# Variants of a minibinder against a helix-turn-helix DNA binding domain protein

The binder covered a mostly helical surface of its target, a helix-turn-helix DNA binding domain protein. There a proline, a methionine and an isoleucine lay among polar side chains, several of them arginines.

Target sequence: MSLMTTDQRVAANVRAELARRRINRQALARAMGIGPMAISRRMSGQVSFSIAELYRVAEILKVDISALIAIDQAVAS

Starting binder, 92 residues: SPKLTQNEIVERIIEKLAKKLGDEDAAINLFYQMLEGLEADDKDLVKKSVKKLEKEIGKKKAKKVVKAFEDTVAKDSDENWRNLMEVVEENA

Modelled complex:
Amino acid sequence: MSLMTTDQRVAANVRAELARRRINRQALARAMGIGPMAISRRMSGQVSFSIAELYRVAEILKVDISALIAIDQAVAS
Amino acid sequence: SPKLTQNEIVERIIEKLAKKLGDEDAAINLFYQMLEGLEADDKDLVKKSVKKLEKEIGKKKAKKVVKAFEDTVAKDSDENWRNLMEVVEENA
């Protein structure tokens, strides 16, 4: 299994927090004021969230930004 | 102003699909699976998304909707988003 890029890890963290809160991608896009292609590319890890965007996500989800940028990586088995 | 934002357009597309599918989460998932599949050239994901749509609205109408999705992914413009909304509203 290839190591994920930093962008892919951030995207995975955002997806996990959305799932915990039952917030869908469209609801996040609307709350952030960004378009459907922009949210799609960021959530797939193809485009980085900016730092400002991550603070905005953290605010919307009511989480500490550290949860979004955490570099988790213990190999799951 | 009568001009819809891209997110308002997406919400109308999802609403139409949700009425057809009977499930808003399924509609959101179908919409974003199609978008992501086309963006990433993920042929298996696109095929699954197209088959789901065909099951709900038939192959002829699905072909029109898929073409509009393809055009919108190829060129992310307000004109193409509006056309996609219109095609979905007419065919779903």

All structures and outcomes here were computed, with a prediction rather than an experiment deciding each comparison. Each mutant was made from the baseline, the best design up to that point, and was compared with it. Every swap was in the binder.

Mutant 1. Leu35 to Glu replaced a helix 2 side chain that rested on the target's Pro36 and Met37. The mutant was predicted to bind more weakly. The glutamate still touched Met37 and hydrogen-bonded to target Ser40, but it left Pro36. The new bond probably did not repay the cost of putting a charge against a nonpolar patch.

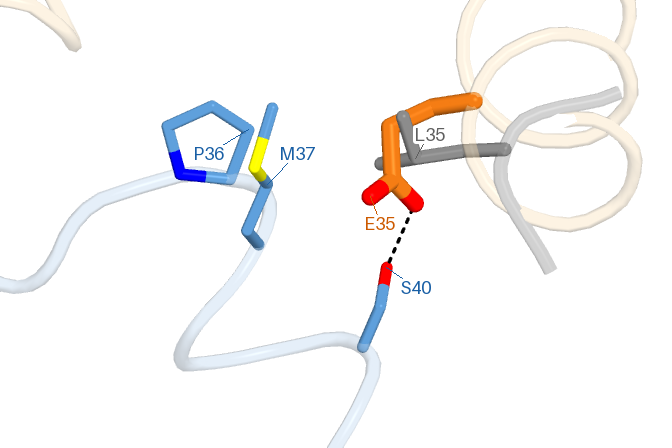
Leu35 to Glu beside target Pro36, Met37 and Ser40, with the old side chain gray, the new one orange and the target's residues blue. Each close-up shows one of several predicted models, with close polar atoms joined by dashes; the description keeps to bonds found in a majority of the models.

Mutant 2. Tyr32 to His changed a helix 2 ring that lay against target Arg25, Gln26, Ile39 and Ser40 and hydrogen-bonded to Gln26. The calculation disfavored it. Histidine reached only Arg25, and the binder's Glu11 and Ile14 stopped packing against Gln26. The smaller, more polar ring apparently filled the site less well.

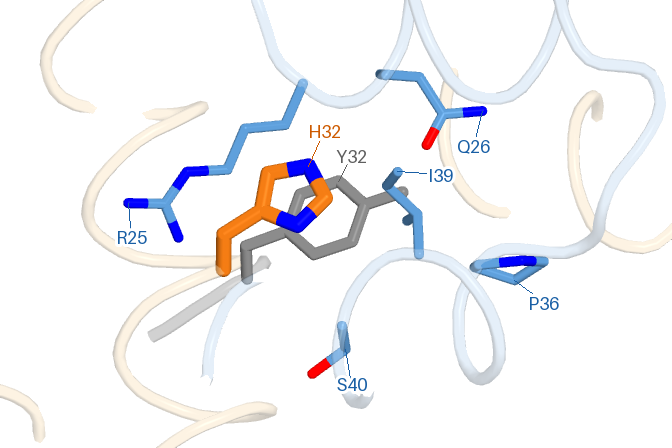
Tyr32 to His, with target Arg25, Gln26, Ile39 and Ser40.

Mutant 3. Asn7 to Phe was paired with Tyr32 to Val. Asn7, in helix 1, had hydrogen-bonded to target Gln26 and the backbone of Ile34, while Tyr32 had spanned target Arg25, Gln26, Ile39 and Ser40. The predicted effect was strongly negative. No reliable complex emerged, so new contacts could not be read. Losing the ring at position 32 was a plausible cause, though the swaps were not separated.

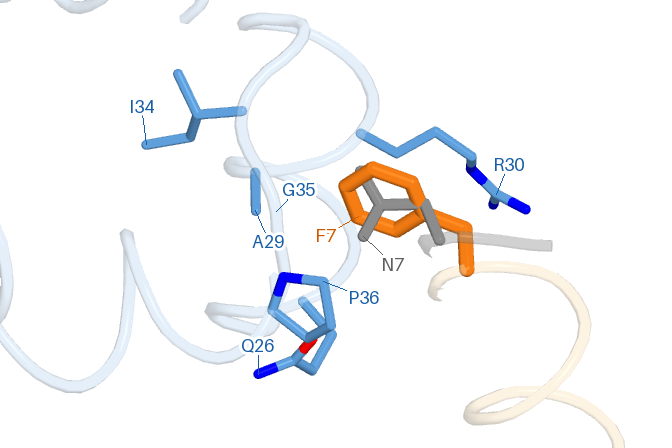
Asn7 to Phe, with target Gln26, Arg30 and Ile34.

Mutant 4. Val10 to Ser and Leu35 to Asp altered residues that both touched target Pro36, with the valine also meeting Gln26 and the leucine Met37. Predicted binding was far worse, and the binder could not be placed with confidence. Stripping nonpolar cover from the proline may have been responsible, in line with mutant 1.

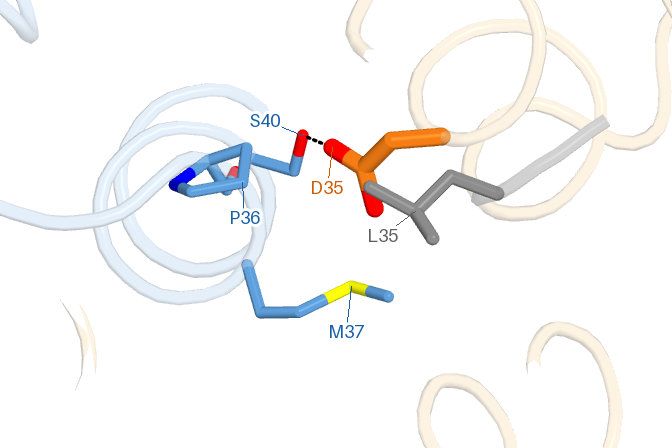
Leu35 to Asp, with target Pro36, Met37 and Ser40.

Mutant 5. Val10 to Glu and Ile14 to Leu both fell in helix 1, where the old residues touched target Gln26 and the valine also touched Pro36. The calculation strongly disfavored the pair and left the binding arrangement uncertain. A charge beside the proline seemed more disruptive than an exchange of similar hydrocarbons, but neither swap was tried alone.

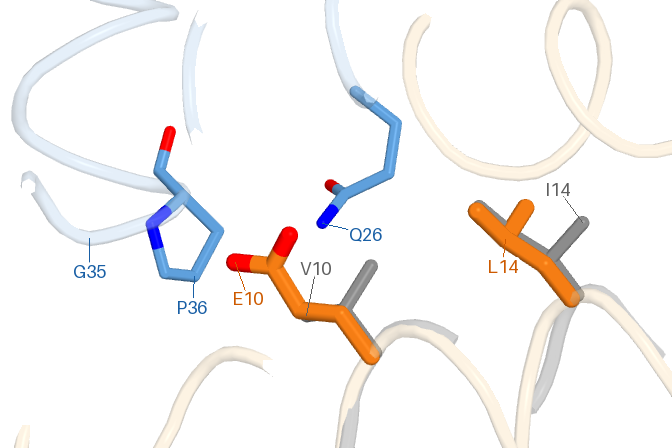
Val10 to Glu and Ile14 to Leu, laid onto the earlier design's pose, with target Gln26, Gly35 and Pro36.

Mutant 6. Gln33 to Asp changed a helix 2 residue that had no lasting contact with the target. This mutant was predicted to bind much more tightly and became the baseline. Asp33 formed a salt bridge with target Arg25, which also gained a hydrogen bond from binder Asn29. Binder Glu36 added a salt bridge to target Arg15 and a backbone hydrogen bond to Ser40. Better pairing with the arginines probably outweighed the losses in helix 1, where Asn7 gave up its hydrogen bonds and Val10 left target Gln26.

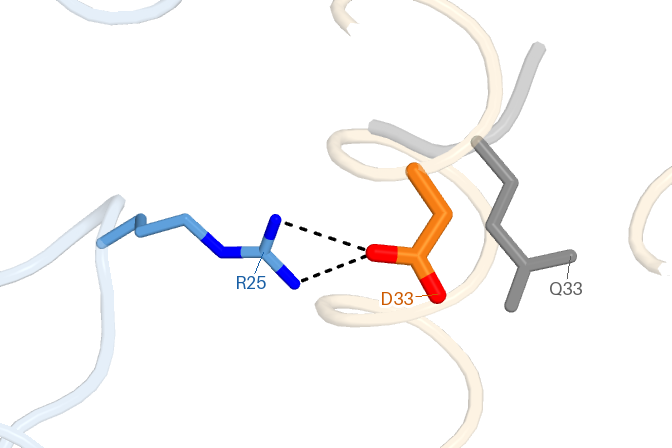
Gln33 to Asp, with target Arg25.

Mutant 7. Trp81 to Lys replaced a helix 5 ring that leaned on target Pro36. Binding was predicted to be far weaker. The lysine found no steady partner, and the binder sat differently on the target. The tryptophan may have both covered the nonpolar patch and braced the binder in its orientation.

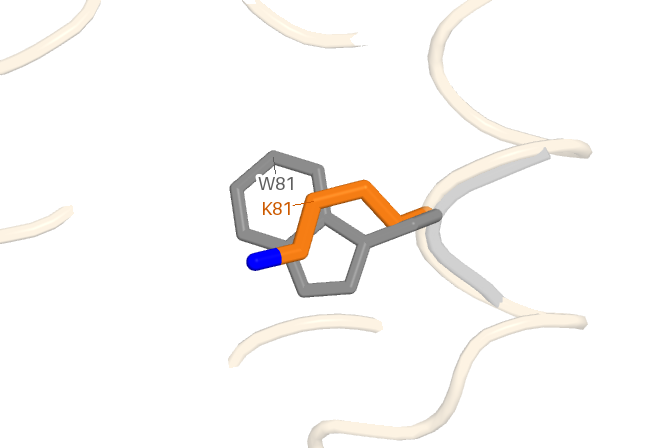
Trp81 to Lys, with the old binder laid onto the new pose.

Mutant 8. Ala40 to Asp put a carboxylate in helix 2 where a methyl group had met target Gln46. The predicted effect was large and negative. Aspartate only grazed target Ser44 and Gln46. Binder Asn7 regained its bond to target Ile34, but binder Leu35 and Glu36 lost their respective packing and backbone bond with target Ser40, and the bridge to Arg15 disappeared. The larger, charged residue likely unsettled this stretch of helix.

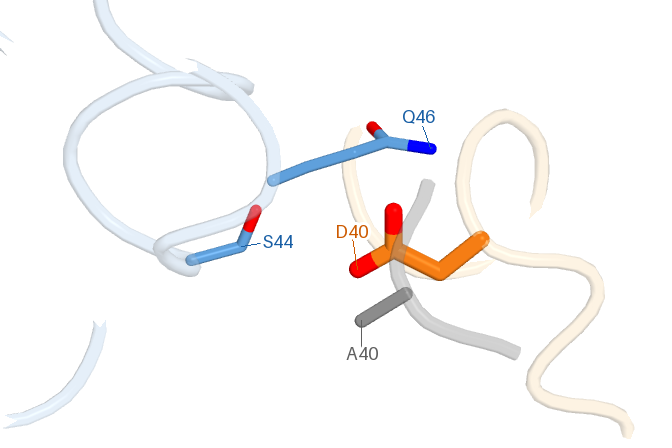
Ala40 to Asp, with target Ser44 and Gln46.

Mutant 9. Glu11 to Asp shortened a helix 1 acid paired with target Arg30, and Tyr32 to Phe removed the hydroxyl from a ring touching target Arg25, Gln26, Pro36 and Ile39. The calculation favored the mutant, and both swaps were carried forward. Asp11 kept the salt bridge and added a hydrogen bond to Gln26, while Phe32 kept the ring's contacts. Binder Asn7 reached Arg30, and Leu35 traded target Ser40 for Met37. The shorter acid may have seated helix 1 better, although the gain belonged to the pair.

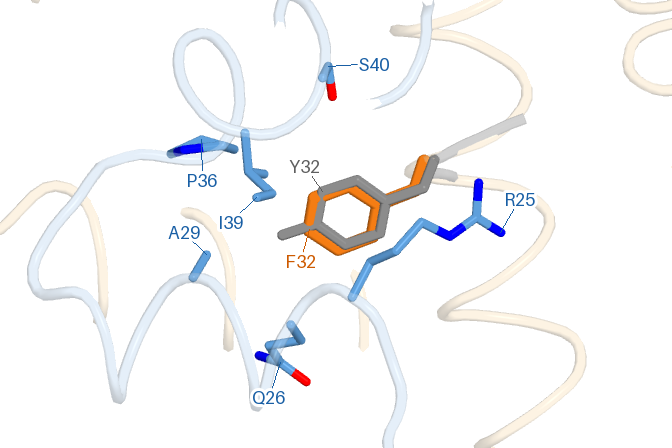
Tyr32 to Phe, with target Arg25, Gln26, Pro36 and Ile39.

Mutant 10. Val10 to Ala trimmed a side chain on target Pro36. Glu39 to Ile replaced a helix 2 acid that touched target Arg41 and Gln46 and formed a salt bridge with the arginine. The mutant was predicted to bind better, so both swaps entered the baseline. Alanine still reached Pro36, and the isoleucine lay across target Met37, Ser40, Arg41 and Gln46. Broader packing may have been worth more than the salt bridge, but the alanine could also have contributed.

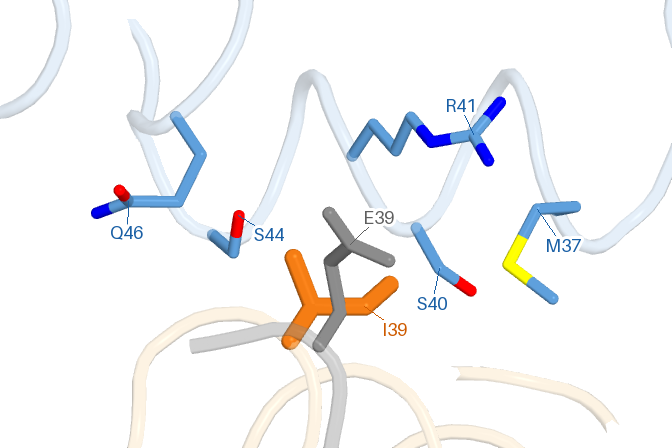
Glu39 to Ile, with target Met37, Ser40, Arg41 and Gln46.

Mutant 11. Asn7 to Phe came with Glu36 to Ser. The asparagine had bonded to the target's Ile34 backbone, and the glutamate had bridged target Arg15 and Arg25 while touching Ser40, Met43 and Ser44. Predicted binding was weaker. Phe7 spread over target Ala29, Arg30 and the loop from Gly33 to Gly35, but Ser36 scarcely reached Arg25 and Ser40. The lost salt bridges probably cost more than the new ring supplied.

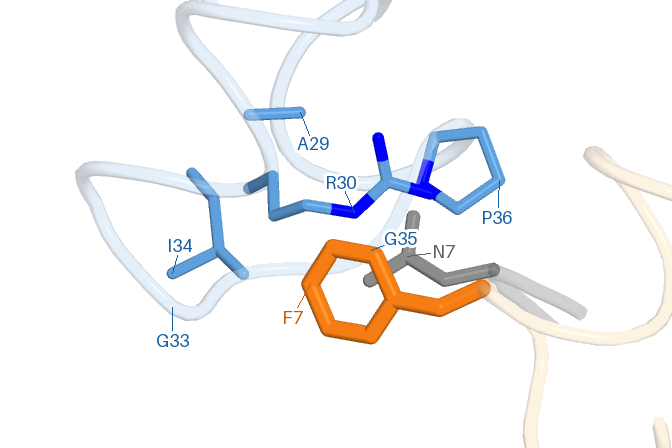
Asn7 to Phe, with target Ala29, Arg30, Gly33, Ile34 and Gly35.

Mutant 12. Ile28 to Tyr and Asn29 to Asp changed neighbors in helix 2, the first resting on target Asn24 and Gln26, the second hydrogen-bonded to Arg25. The predicted effect was neutral, and the baseline stayed. Tyrosine kept the same partners and aspartate made a salt bridge with Arg25. Any gain may have been offset elsewhere, as binder Asp76 lost its salt bridge with target Arg41.

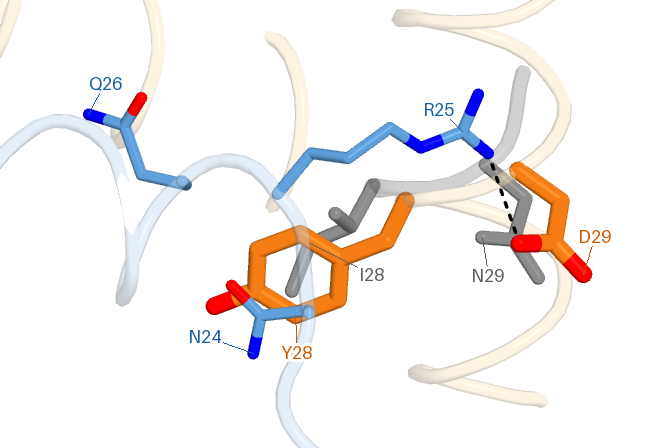
Ile28 to Tyr and Asn29 to Asp, with target Asn24, Arg25 and Gln26.

Mutant 13. Gln6 to Val altered a helix 1 residue lying against target Pro36. Predicted binding was essentially unchanged, and the swap was not kept. Valine touched the same proline, binder Val73 gained contact with target Met37, and binder Asn7 lost its bond to target Ile34. Either side chain seemed adequate for this contact.

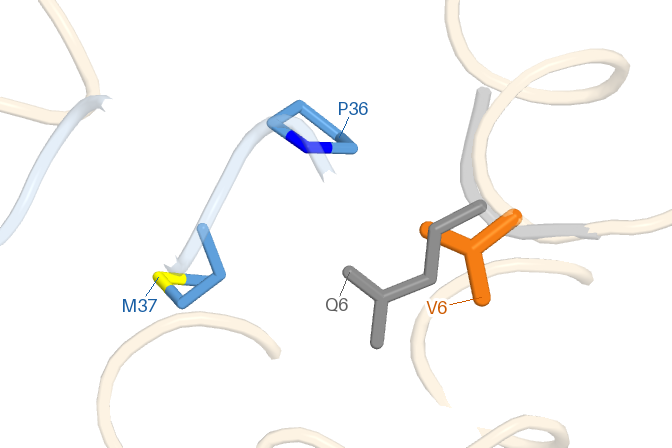
Gln6 to Val, with target Pro36 and Met37.

Mutant 14. Phe32 to Tyr returned the hydroxyl to the ring on target Arg25, Gln26, Pro36 and Ile39, while Ser49 to Val changed a helix 3 residue outside the interface. The calculation showed no clear preference, so the baseline stood. Tyrosine made the same contacts as phenylalanine, and Val49 remained unengaged. The hydroxyl therefore appeared to matter little, hinting that Asp11 had contributed to the gain in mutant 9.

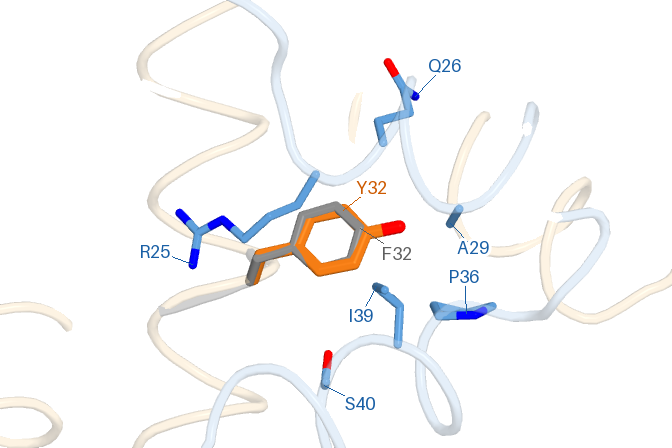
Phe32 to Tyr, with target Arg25, Gln26, Pro36 and Ile39.

Mutant 15. Ile28 to Glu replaced a contact with target Asn24 and Gln26, and Phe32 to Ile removed the ring from target Arg25, Gln26, Pro36 and Ile39. The pair was predicted to bind worse. Glu28 hydrogen-bonded to Asn24 but left Gln26, which also lost its bond to binder Asp11. Ile32 fell short of Pro36 and Ile39, suggesting that hydrophobicity could not substitute for the ring's reach, though both swaps may have mattered.

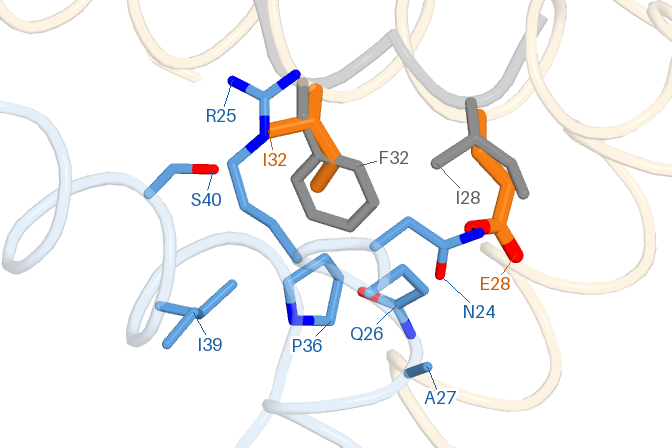
Phe32 to Ile and Ile28 to Glu, with target Asn24, Arg25, Gln26, Pro36 and Ile39.

Mutant 16. Ile14 to Val shortened a side chain on target Gln26. Asp76 to Glu lengthened a loop residue that touched target Met37 and paired with Arg41. The mutant was predicted to bind about as well as the baseline and was set aside. Val14 only brushed Gln26, while Glu76 preserved the aspartate's interactions. The loop apparently accommodated either acid.

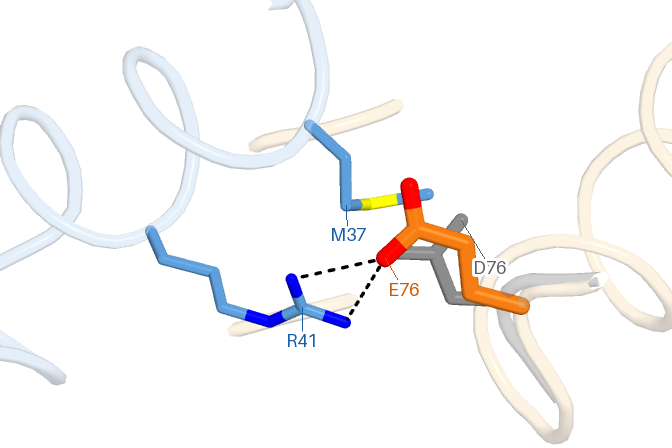
Asp76 to Glu, with target Met37 and Arg41.

Mutant 17. Glu24 to Pro changed a helix 2 residue with no regular target partner, and Asn29 to Asp changed one hydrogen-bonded to target Arg25. The predicted effect was negligible, and neither was retained. Proline stayed clear of the target and Asp29 again bridged to Arg25. With binder Asp33 and Glu36 already on that arginine, another acid perhaps had little to add.

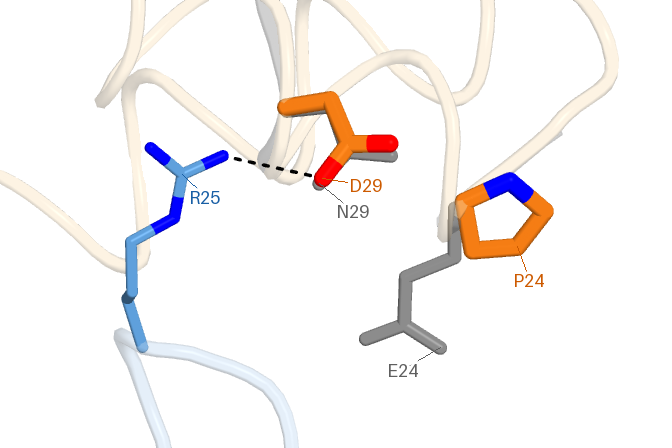
Asn29 to Asp and Glu24 to Pro, with target Arg25.

Mutant 18. Gln6 to Tyr and Phe32 to Trp enlarged residues that both touched target Pro36, the phenylalanine also meeting Arg25, Gln26 and Ile39. The calculation heavily disfavored the mutant. Tyr6 stayed on the proline, and Trp32 kept its partners while adding target Ala29 and a hydrogen bond to Gln26, so their own contacts did not explain the drop. Crowding was possible, since binder Ala10 and Phe31 left Pro36 and binder Asp76 lost its bridge to target Arg41.

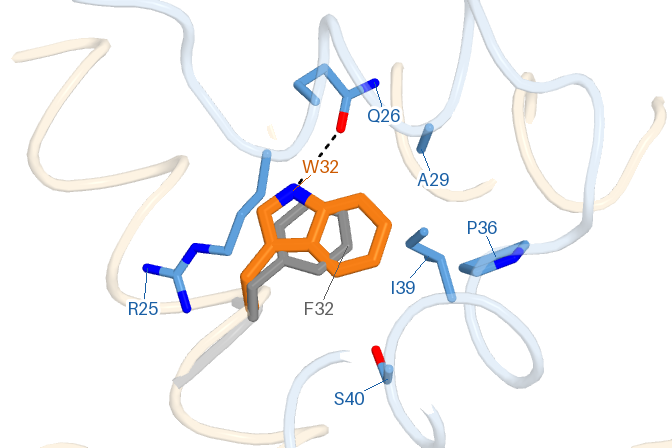
Phe32 to Trp, with target Arg25, Gln26, Ala29, Pro36 and Ile39.

The best design overall was mutant 10, which carried Val10 to Ala, Glu11 to Asp, Tyr32 to Phe, Gln33 to Asp and Glu39 to Ile. It was predicted to bind far more tightly than the start, and its interface was modelled with confidence.

Final sequence: SPKLTQNEIADRIIEKLAKKLGDEDAAINLFFDMLEGLIADDKDLVKKSVKKLEKEIGKKKAKKVVKAFEDTVAKDSDENWRNLMEVVEENA

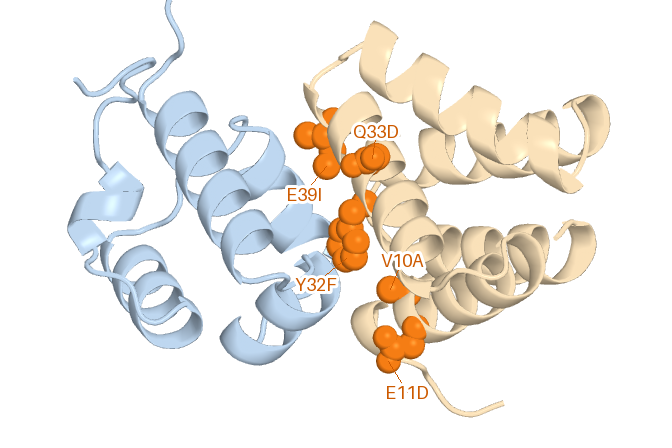
The whole final complex, with the target pale blue, the binder pale orange and the side chains that differ from the start as orange spheres.

Taken together, the predictions favored a binder with nonpolar cover over the target's Pro36 and Met37 and acids placed to meet the surrounding arginines. The cover came chiefly from binder Leu35, Trp81 and a phenylalanine or tyrosine at position 32, with Ala10 and Ile39 favored as a pair. Among the binder's acids, Asp33 facing target Arg25 had the clearest support. Glu36 met target Arg15 and Arg25, Asp11 met Arg30 and Gln26, and either acid at position 76 met Arg41. Binder positions 6, 14, 28 and 29 tolerated some changes without benefit.

The predictions disfavored charge in place of the binder's Leu35, Ala40 or Trp81, and histidine at position 32. On the less direct evidence of paired swaps, they also argued against aliphatic residues or tryptophan at position 32, polar residues at position 10, and removal of the acid at position 36.